Replacements in a nanobody against PqqD: eighteen trials at one interface

The target is PqqD, the pyrroloquinoline quinone biosynthesis protein, a small protein from the pathway that makes the redox cofactor PQQ. The binder is a nanobody of 124 residues. Structures and outcomes alike are computed: a prediction model supplies the poses and the rankings, and no assay stands behind either.

Target sequence: MEELNTRLAQCYKKDDQLVSREIAGELILVPIRAHANELDSIFTLNETGAWIWEQLDGEKSLAEICSGLVSEFEVNTETAEQDLLEIIQNLEAIQAVVKV
Starting binder sequence: QVQLVESGGGLVQAGGSLRLSCAASRRIDSFDSMAWFRQAPGKEREFVAKIELADGSTTYGDSVKGRFTISRDKGKNTVYLQMDSLKPEDTAVYYCAARTIIRGPFMTRLLYYWGQGTQVTVSS

Predicted starting complex, target first:
């Protein structure tokens, strides 16, 4: 299990295997690969989730993204860190993002 | 893990009726909704009908409204599509789908399970 500071130093980038669409103020992610494990799921990200998704450029660390979350959305640092790591884990599990 | 098996398809004359069944391998109240879609050759898959499994409310595509009725039998883990006043343009493969919603703080996953489909052919 990695230390919190080590995890927050990591950078992630979006995988080419998904398409994104904005519909009614929500971001929808649809896998384009025909892998059995990834078939038939659609993901919707709320405003905060969509903002995080836009920050995943392979250059910003999770710590930098977390700082932006705190300033942009009026959340405390501990909650922002926990929620960010949770969404990154979920995105990584569906191969939407990769560690750089 | 989850299997959906459609049955009841076949050949029918225009103006006739068919009832499709979709049997699930687990209790259907574990899904948030179940639905029917159809796909004719060379066309995109089209929404037909949906039932919300918590309260039983239904939604229909415009092309079938008033002619088709979706219903459920929780005891048999089955959803039905009653198709009346059938037209040649209703000819398609009909697919059963079930949806589970997994909610997180920033992201919601809509997980769909699909059956293999059953052919409906409406002759003029």
């Amino acid at each position: 299990m990695e230390e919190l500071n080590t995890r927050l130093a990591q950078c992630y980038k979006k995988d080419d295997q998904l398409v994104s669409r904005e519909i009614a103020g929500e971001l929808i992610l649809v896998p384009i690969r025909a892998h059995a494990n990834e078939l038939d799921s659609i993901f919707t990200l709320n405003e905060t989730g969509a903002w995080i998704w836009e920050q995943l450029d392979g250059e910003k660390s999770l710590a930098e993204i977390c700082s932006g979350l705190v300033s942009e959305f009026e959340v405390n640092t501990e909650t922002a860190e926990q929620d960010l790591l949770e969404i990154i884990q979920n995105l990584e599990a569906i191969q939407a993002v990769v560690k750089v | 893990q989850v299997q959906l098996v459609e049955s009841g398809g076949g050949l029918v004359q225009a103006g006739g009726s068919l009832r499709l069944s979709c049997a699930a391998s687990r209790r259907i109240d574990s899904f948030d909704s179940m639905a029917w879609f159809r796909q004719a050759p060379g066309k995109e898959r089209e929404f037909v009908a949906k039932i919300e499994l918590a309260d039983g409310s239904t939604t229909y595509g415009d092309s079938v409204k008033g002619r088709f009725t979706i219903s459920r039998d929780k005891g048999k883990n089955t959803v039905y599509l009653q198709m009346d006043s059938l037209k040649p343009e209703d000819t398609a493969v009909y697919y059963c789908a079930a949806r589970t919603i997994i909610r997180g703080p920033f992201m919601t996953r809509l997980l769909y399970y699909w059956g293999q489909g059953t052919q409906v052919t409406v002759s003029s």

Residues are numbered sequentially along each chain as shown, not by an antibody scheme. In the starting pose, the binder's CDR3 does nearly all the work. It runs alongside the target strand D40 to L45 and the adjoining N46, in the opposite direction, and pairs with it backbone to backbone: binder F106 with target N46, T108 with T44, L110 with I42, and Y112 with D40. Between these pairings, side chains reach outward. F106 sits among target T48, G49, I52, D83 and I87. M107 rests against F43, L45, N90 and L91, so it touches both the strand and a helix. R109 hydrogen-bonds to S41 and lies against S41 and F43. At one end of the loop, P105 lies near the acidic pair D83 and E86, with a backbone hydrogen bond to N46. At the other, framework residue W114 hydrogen-bonds to D40. Each trial below changes the running best, which at first is this starting design.

Trial 1. T108→Y + L111→N is a predicted loss, and the running best stays as it is. In that design, T108 pairs through its backbone with target T44 in the middle of the strand, while L111 makes only slight contact with D40 and S41. With both replacements the model settles on no reliable placement, so there are no new contacts to compare. A much bulkier side chain at 108 may fit poorly so close to the strand, but the trial does not separate the two changes.

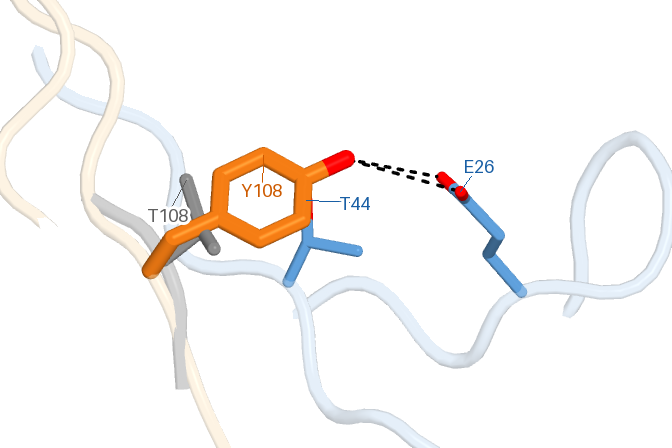
Binder replacement T108→Y in close-up, with the old side chain in gray, the new one in orange, and target residues E26 and T44 in blue. The close-ups each come from a single predicted structure, whose polar contacts are dashed; the description keeps to bonds found in a majority of the models.

Trial 2. F106→D + R109→L is expected to hurt badly, and neither replacement is kept. F106 brings an aromatic ring to T48, G49, I52, D83 and I87 of the target; R109 hydrogen-bonds to S41 and covers F43. No dependable pose emerges for the variant. A likely contributor is the exchange of a large nonpolar ring for a short, charged side chain at 106, though the change at 109 may share the blame.

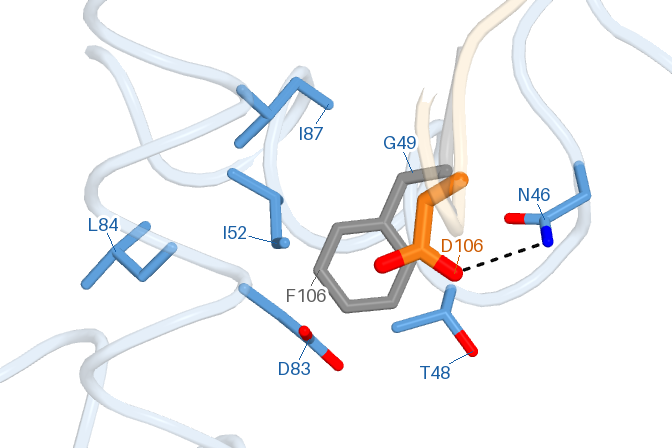
Binder replacement F106→D in close-up, with target residues N46, T48, G49, I52, D83, L84 and I87.

Trial 3. P105→V + L111→K brings a predicted gain and becomes the new running best. V105 keeps the backbone hydrogen bond to target N46 and the contact with D83, but gives up the one with E86. K111 now lies against D40 and forms a salt bridge with it, where L111 had little to hold. W114 loses its hydrogen bond to D40. The new pairing of opposite charges at 111 is the most visible addition, so it may account for much of the gain, but the two replacements are not tested apart.

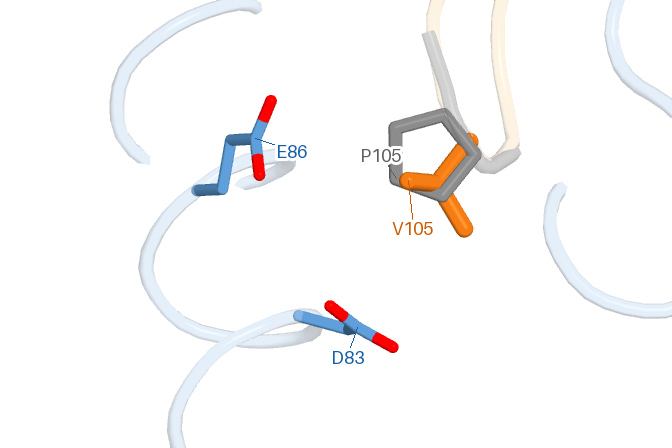
Binder replacement P105→V in close-up, with target residues D83 and E86.

Trial 4. With F106→I + R109→N + L110→Y, the prediction is a large loss, and the running best, with V105 and K111, stands. Before the change, F106 fills the area around T48, G49, I52, D83 and I87, R109 bonds to S41, and L110 pairs backbone to backbone with I42. The variant has no trustworthy pose. Isoleucine is nonpolar but has no aromatic ring, which may matter at 106; with three changes at once, that remains a guess.

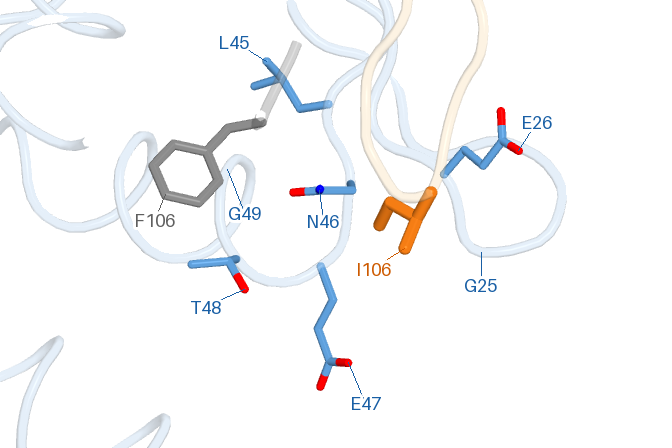
Binder replacement F106→I in close-up, with the variant laid onto the earlier design's pose and target residues G25, E26, L45, N46, E47, T48 and G49 shown.

Trial 5. F106→R + R109→Y also gives a large predicted loss and is dropped. The same two positions lose their original side chains: the ring beside T48 and I87, and the arginine that bonds to S41. Again the model finds no placement it can support. An arginine at 106 would carry a charge opposite to that of nearby D83, yet this does not rescue the design; the missing nonpolar ring is a plausible reason.

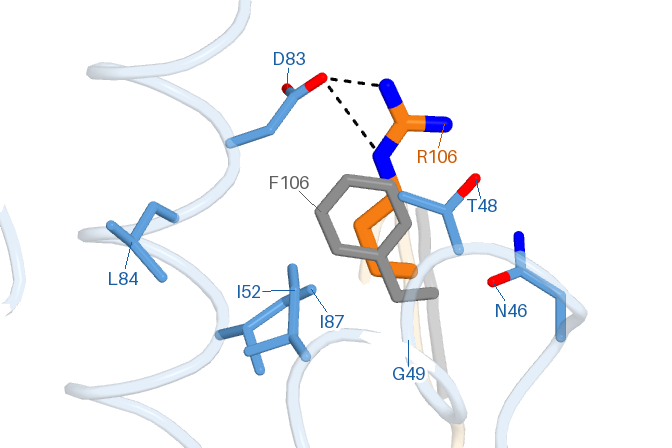
Binder replacement F106→R in close-up, with target residues N46, T48, G49, I52, D83, L84 and I87.

Trial 6. V105→K + L110→Y is a predicted gain, and both replacements are carried forward. K105 keeps the backbone hydrogen bond to N46 and adds a salt bridge with D83. Y110 keeps its backbone pairing with I42, and its larger side chain now reaches T44. Nearby, R109 gains a hydrogen bond to the backbone of target N37, and M107 exchanges L91 for I94. Opposite charges at 105 and D83 offer a simple partial explanation, with the wider reach of Y110 as another candidate.

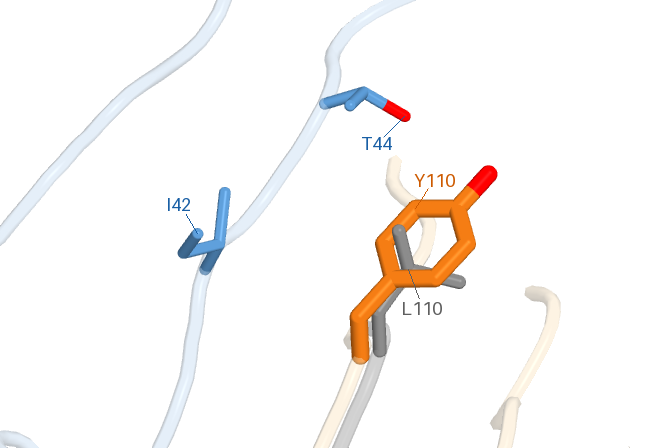
Binder replacement L110→Y in close-up, with target residues I42 and T44.

Trial 7. F106→H + R109→S is expected to hurt, so the running best, now with K105, Y110 and K111, is unchanged. H106 keeps the backbone pairing with N46 and adds side-chain hydrogen bonds to N46 and D83, but loses touch with G49, I52 and I87. S109 still meets F43, yet both hydrogen bonds made by R109, to S41 and to the backbone of N37, are gone. The short serine probably cannot reach as far as arginine did. Which replacement costs more is not settled here.

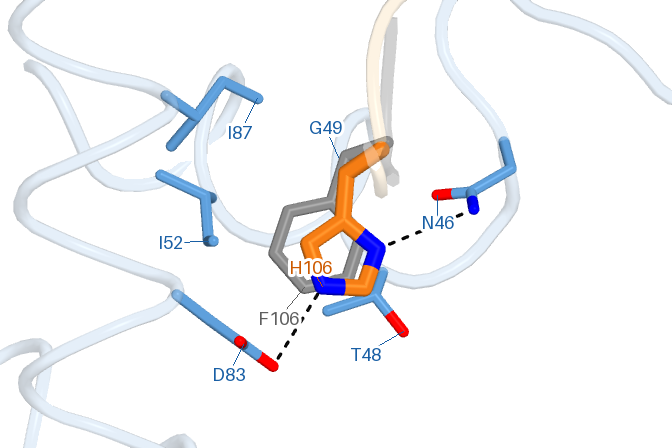
Binder replacement F106→H in close-up, with target residues N46, T48, G49, I52, D83 and I87.

Trial 8. R109→L + Y112→R is a large predicted loss and is set aside. L109 has no hydrogen bonds to offer S41 or N37 and touches I94 instead. R112 forms a salt bridge with D40, but the backbone pairing that Y112 had with D40 disappears. The whole pose shifts, and Y110 loses T44 while K111 comes away from D40. One new salt bridge seems not to make up for these losses.

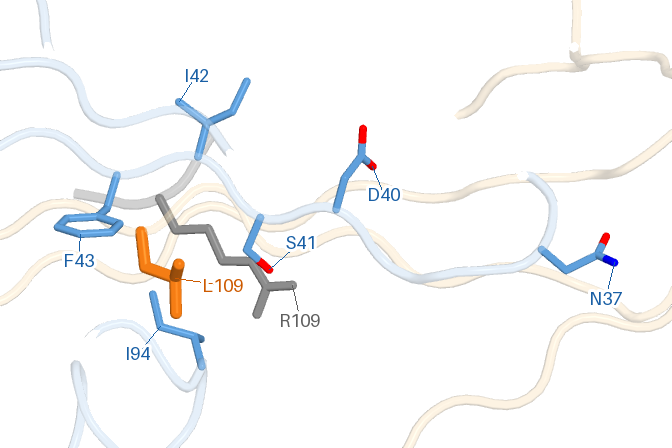
Binder replacement R109→L in close-up, with target residues N37, D40, S41, I42, F43 and I94.

Trial 9. G104→S + F106→H leaves the prediction about where it was, and the running best is retained. G104 has no lasting contact with the target, whereas S104 hydrogen-bonds to N90. H106 behaves as it does in trial 7, gaining hydrogen bonds to N46 and D83 and giving up G49, I52 and I87. R109 loses its bond to the backbone of N37. New polar contacts and lost nonpolar ones may roughly cancel.

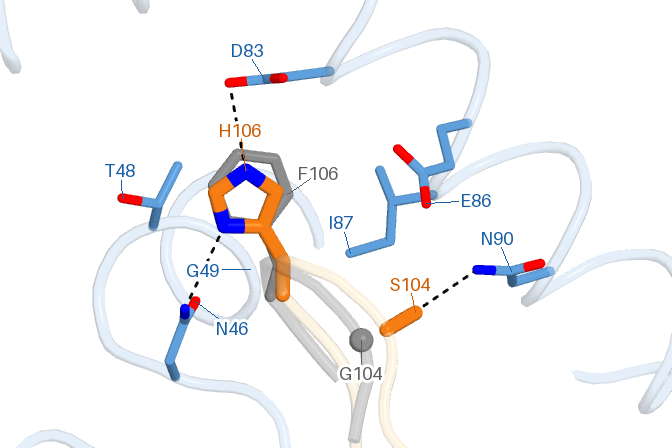
Binder replacements F106→H and G104→S in close-up, with target residues N46, T48, G49, D83, E86, I87 and N90.

Trial 10. M107→L + R109→E + Y112→F is a predicted gain and gives a new running best. L107 touches the same target residues as M107 did: F43, L45, N90 and I94. E109 keeps the hydrogen bond to S41 and the contact with F43, but not the bond to the backbone of N37. F112 keeps its backbone pairing with D40 and now lies against D40 and I42, while neighboring Y113 reaches L39. Some contacts of K105, F106 and K111 are lost. The added nonpolar contact around 112 may help, but the contacts do not show which of the three replacements matters most.

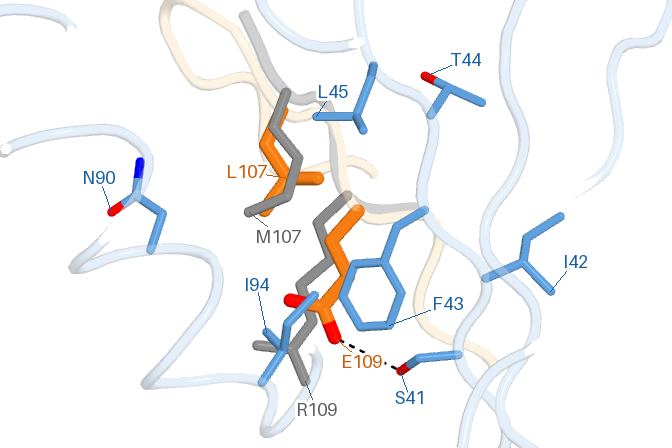
Binder replacements M107→L and R109→E in close-up, with target residues S41, I42, F43, T44, L45, N90 and I94.

Trial 11. T108→Q + E109→Y + Y110→N is expected to hurt badly, and the running best holds. Three neighbors change together: T108, paired with T44; E109, bonded to S41; and Y110, which pairs with I42 and covers I42 and T44. The model reaches no reliable pose. Replacing Y110 with a small polar side chain would give up its broad contact with the strand, one possible reason among several.

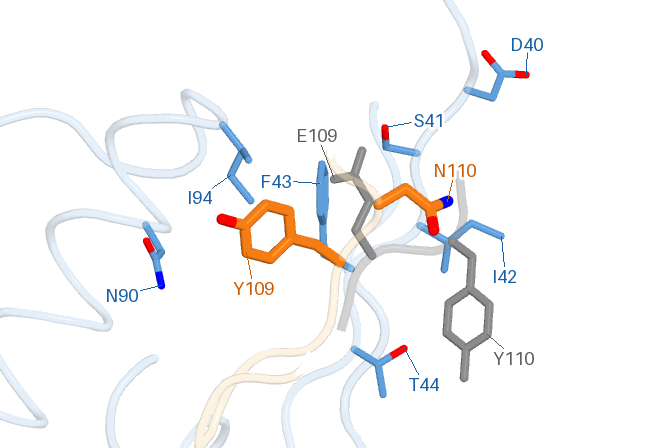
Binder replacements E109→Y and Y110→N in close-up, with target residues D40, S41, I42, F43, T44, N90 and I94.

Trial 12. K105→R + L107→F + Y110→N produces a large predicted loss and is not kept. On paper, two of the changes look favorable: R105 holds its salt bridge with D83 and adds one with E86, and F107 keeps every contact of L107 while gaining L91. N110 retains the backbone pairing with I42 but no longer covers I42 or T44. That lost side-chain contact is the clearest deficit, though it hardly seems enough to explain so large a drop.

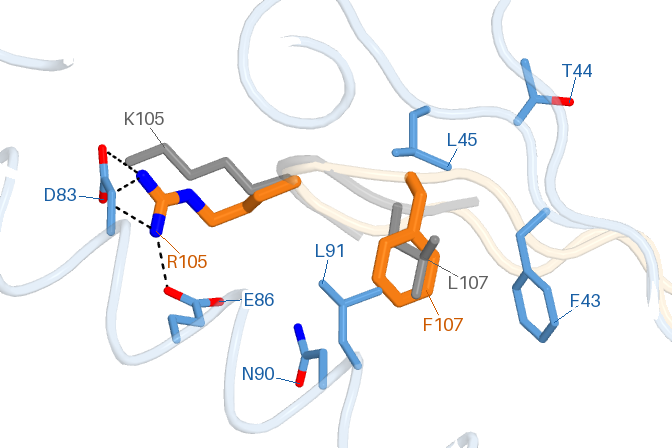
Binder replacements L107→F and K105→R in close-up, with target residues F43, T44, L45, D83, E86, N90 and L91.

Trial 13. For E109→T + F112→E the prediction is again a large loss, and the running best remains. T109 keeps F43 but loses both the hydrogen bond and the contact with S41. E112 still pairs through its backbone with D40, yet its side chain no longer lies against D40 or I42. L107 also moves off F43 and onto L91. Exchanging an aromatic ring for a charged chain at 112 probably removes useful nonpolar contact; the shorter chain at 109 may add to the harm.

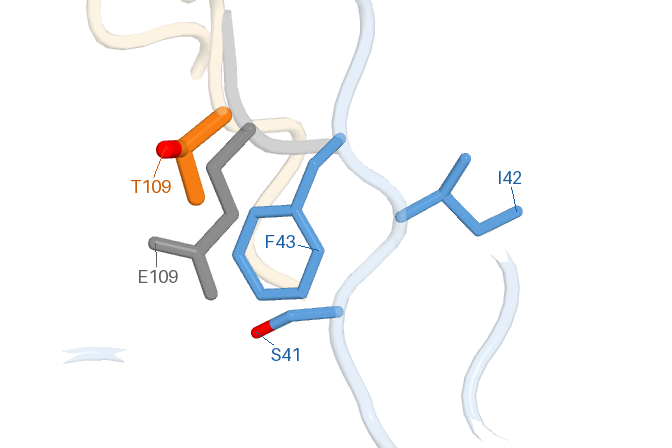
Binder replacement E109→T in close-up, with target residues S41, I42 and F43.

Trial 14. R99→I + F106→H makes no real difference to the prediction, so the running best is left alone. Position 99 has no steady contact with the target before or after. H106 again keeps its backbone pairing and adds hydrogen bonds to N46 and D83 while losing I87. K105 gains contact with D83, and L107 loses I94. As in trial 9, histidine's polar bonds may offset the nonpolar contact it gives up.

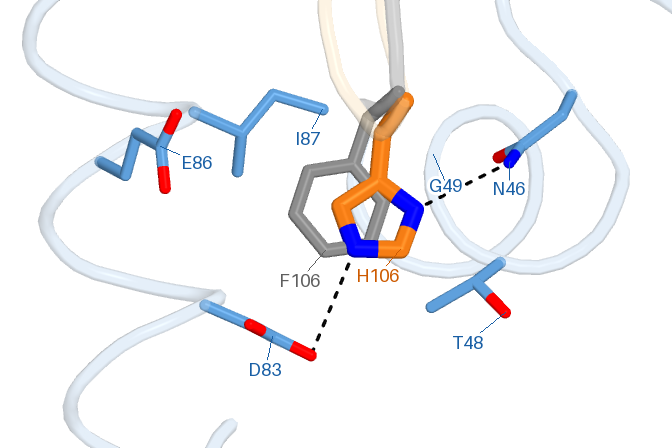
Binder replacement F106→H in close-up, with target residues N46, T48, G49, D83, E86 and I87.

Trial 15. L107→N + Y110→M is a large predicted loss, and neither change goes forward. N107 hydrogen-bonds to N90 and still touches F43, but it leaves L45 and I94. M110 keeps the backbone pairing with I42 without the side-chain contacts to I42 and T44. E109 also loses S41, and F112 loses its contact with D40. A small polar side chain at 107 suits the nonpolar residues there less well than leucine, a likely part of the cost.

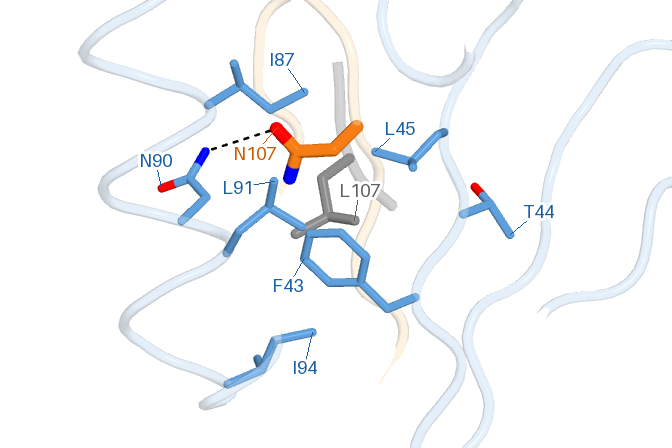
Binder replacement L107→N in close-up, with target residues F43, T44, L45, I87, N90, L91 and I94.

Trial 16. D55→S + F106→H comes out level with the running best, which is kept. Position 55, in CDR2, has no steady contact with the target in either form. H106 keeps its backbone pairing and adds a hydrogen bond to N46, this time without one to D83, and again loses I87. With little else altered, a near-even exchange at 106 is a reasonable reading.

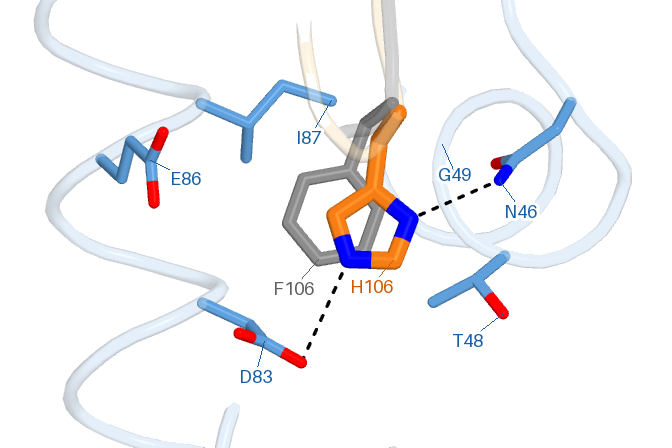
Binder replacement F106→H in close-up, with target residues N46, T48, G49, D83, E86 and I87.

Trial 17. T108→S + E109→V + F112→H is expected to hurt badly and is discarded. T108 pairs with T44, E109 bonds to S41, and F112 pairs with D40 while covering I42. No credible placement is found for the variant. Valine cannot supply the side-chain hydrogen bond that E109 makes to S41, which may contribute, but the separate effects cannot be told apart.

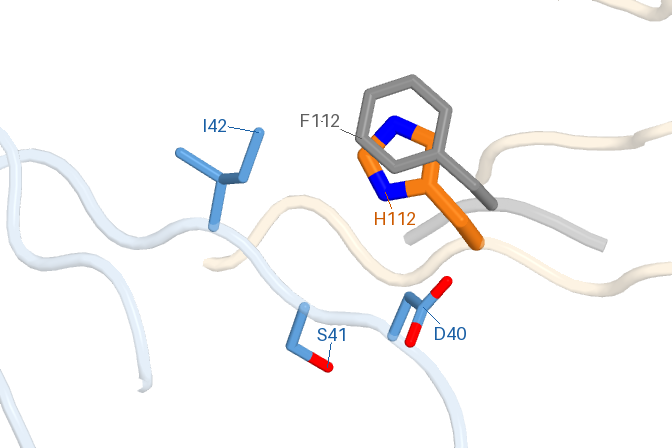
Binder replacement F112→H in close-up, with target residues D40, S41 and I42.

Trial 18. L107→Y + Y110→Q is a large predicted loss, leaving the running best in place. Y107 keeps F43, L45 and N90 and adds a hydrogen bond to N90, but loses I94. Q110 retains the backbone pairing with I42 and loses the side-chain contacts with I42 and T44. F106 gains G49 and I52 but leaves N46. The missing contact at 110 is a plausible weakness, here as in trials 12 and 15, although position 107 changes in all three.

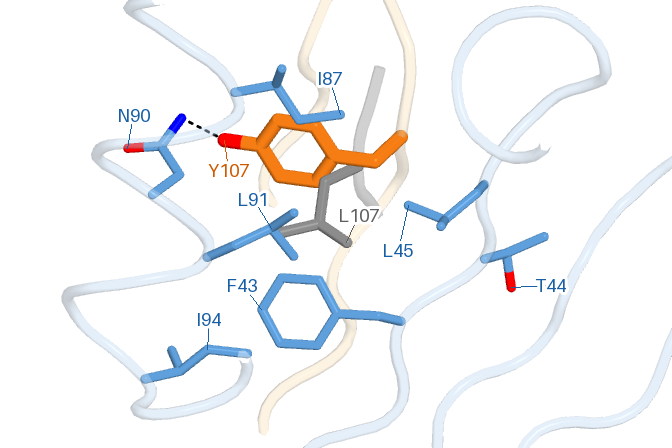
Binder replacement L107→Y in close-up, with target residues F43, T44, L45, I87, N90, L91 and I94.

The overall best is therefore the design from trial 10. It differs from the start by P105→K, M107→L, R109→E, L110→Y, L111→K and Y112→F, and the predicted gain over the start is large. Its modelled interface carries only moderate confidence.

Final binder sequence: QVQLVESGGGLVQAGGSLRLSCAASRRIDSFDSMAWFRQAPGKEREFVAKIELADGSTTYGDSVKGRFTISRDKGKNTVYLQMDSLKPEDTAVYYCAARTIIRGKFLTEYKFYWGQGTQVTVSS

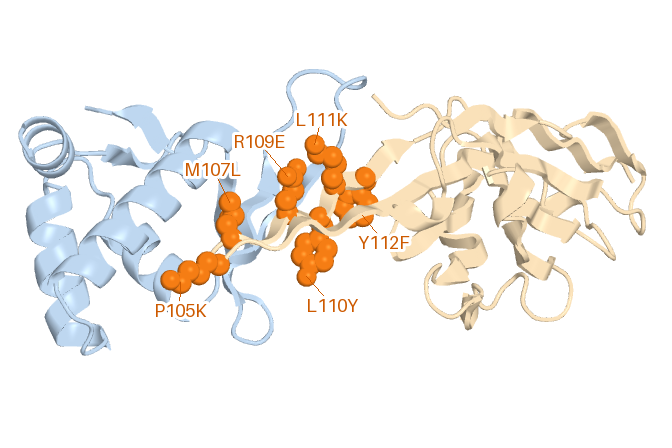
The whole final complex, with the target in pale blue, the binder in pale orange, and the side chains that differ from the start as orange spheres.

What this target wants, as far as the predictions go, is a CDR3 that lies along the strand from D40 to L45 and on to N46, keeping its backbone pairings at 106, 108, 110 and 112. Nearly every replacement was tried in company, so the lessons by position are tendencies rather than proofs.

At 106, the predictions favor an aromatic side chain beside T48, D83 and I87. Phenylalanine is the one retained; histidine comes out level in three trials and loses in one, where 109 also changes. Aspartate, isoleucine and arginine appear only in large losses. At 107, leucine or methionine suits the nonpolar surface of F43, L45 and I94. Phenylalanine, asparagine and tyrosine all fare badly there, but always alongside a change at 110.

At 110, tyrosine is favored for its side-chain reach to I42 and T44; asparagine, methionine and glutamine keep at most the backbone pairing, and all sit in losing trials. At 112, tyrosine or phenylalanine is preferred next to D40 and I42, while arginine, glutamate and histidine are best avoided. Threonine at 108 is safest left alone, since every trial that replaces it loses.

Charge helps most plausibly at the ends of the loop. Lysine at 105 can pair with D83, and arginine there keeps that pairing, so its one losing trial does not condemn it. Lysine at 111 enters with a salt bridge to D40, but the final interface shows no contact for it, so its lasting value is uncertain. At 109, arginine and glutamate both hydrogen-bond to S41 and both appear in retained designs, which points to a long polar side chain more than to a particular charge. Shorter or nonpolar replacements there, and tyrosine, occur only in losing trials. Finally, an added hydrogen bond or salt bridge is not enough by itself: several variants gain one and are still predicted to be worse.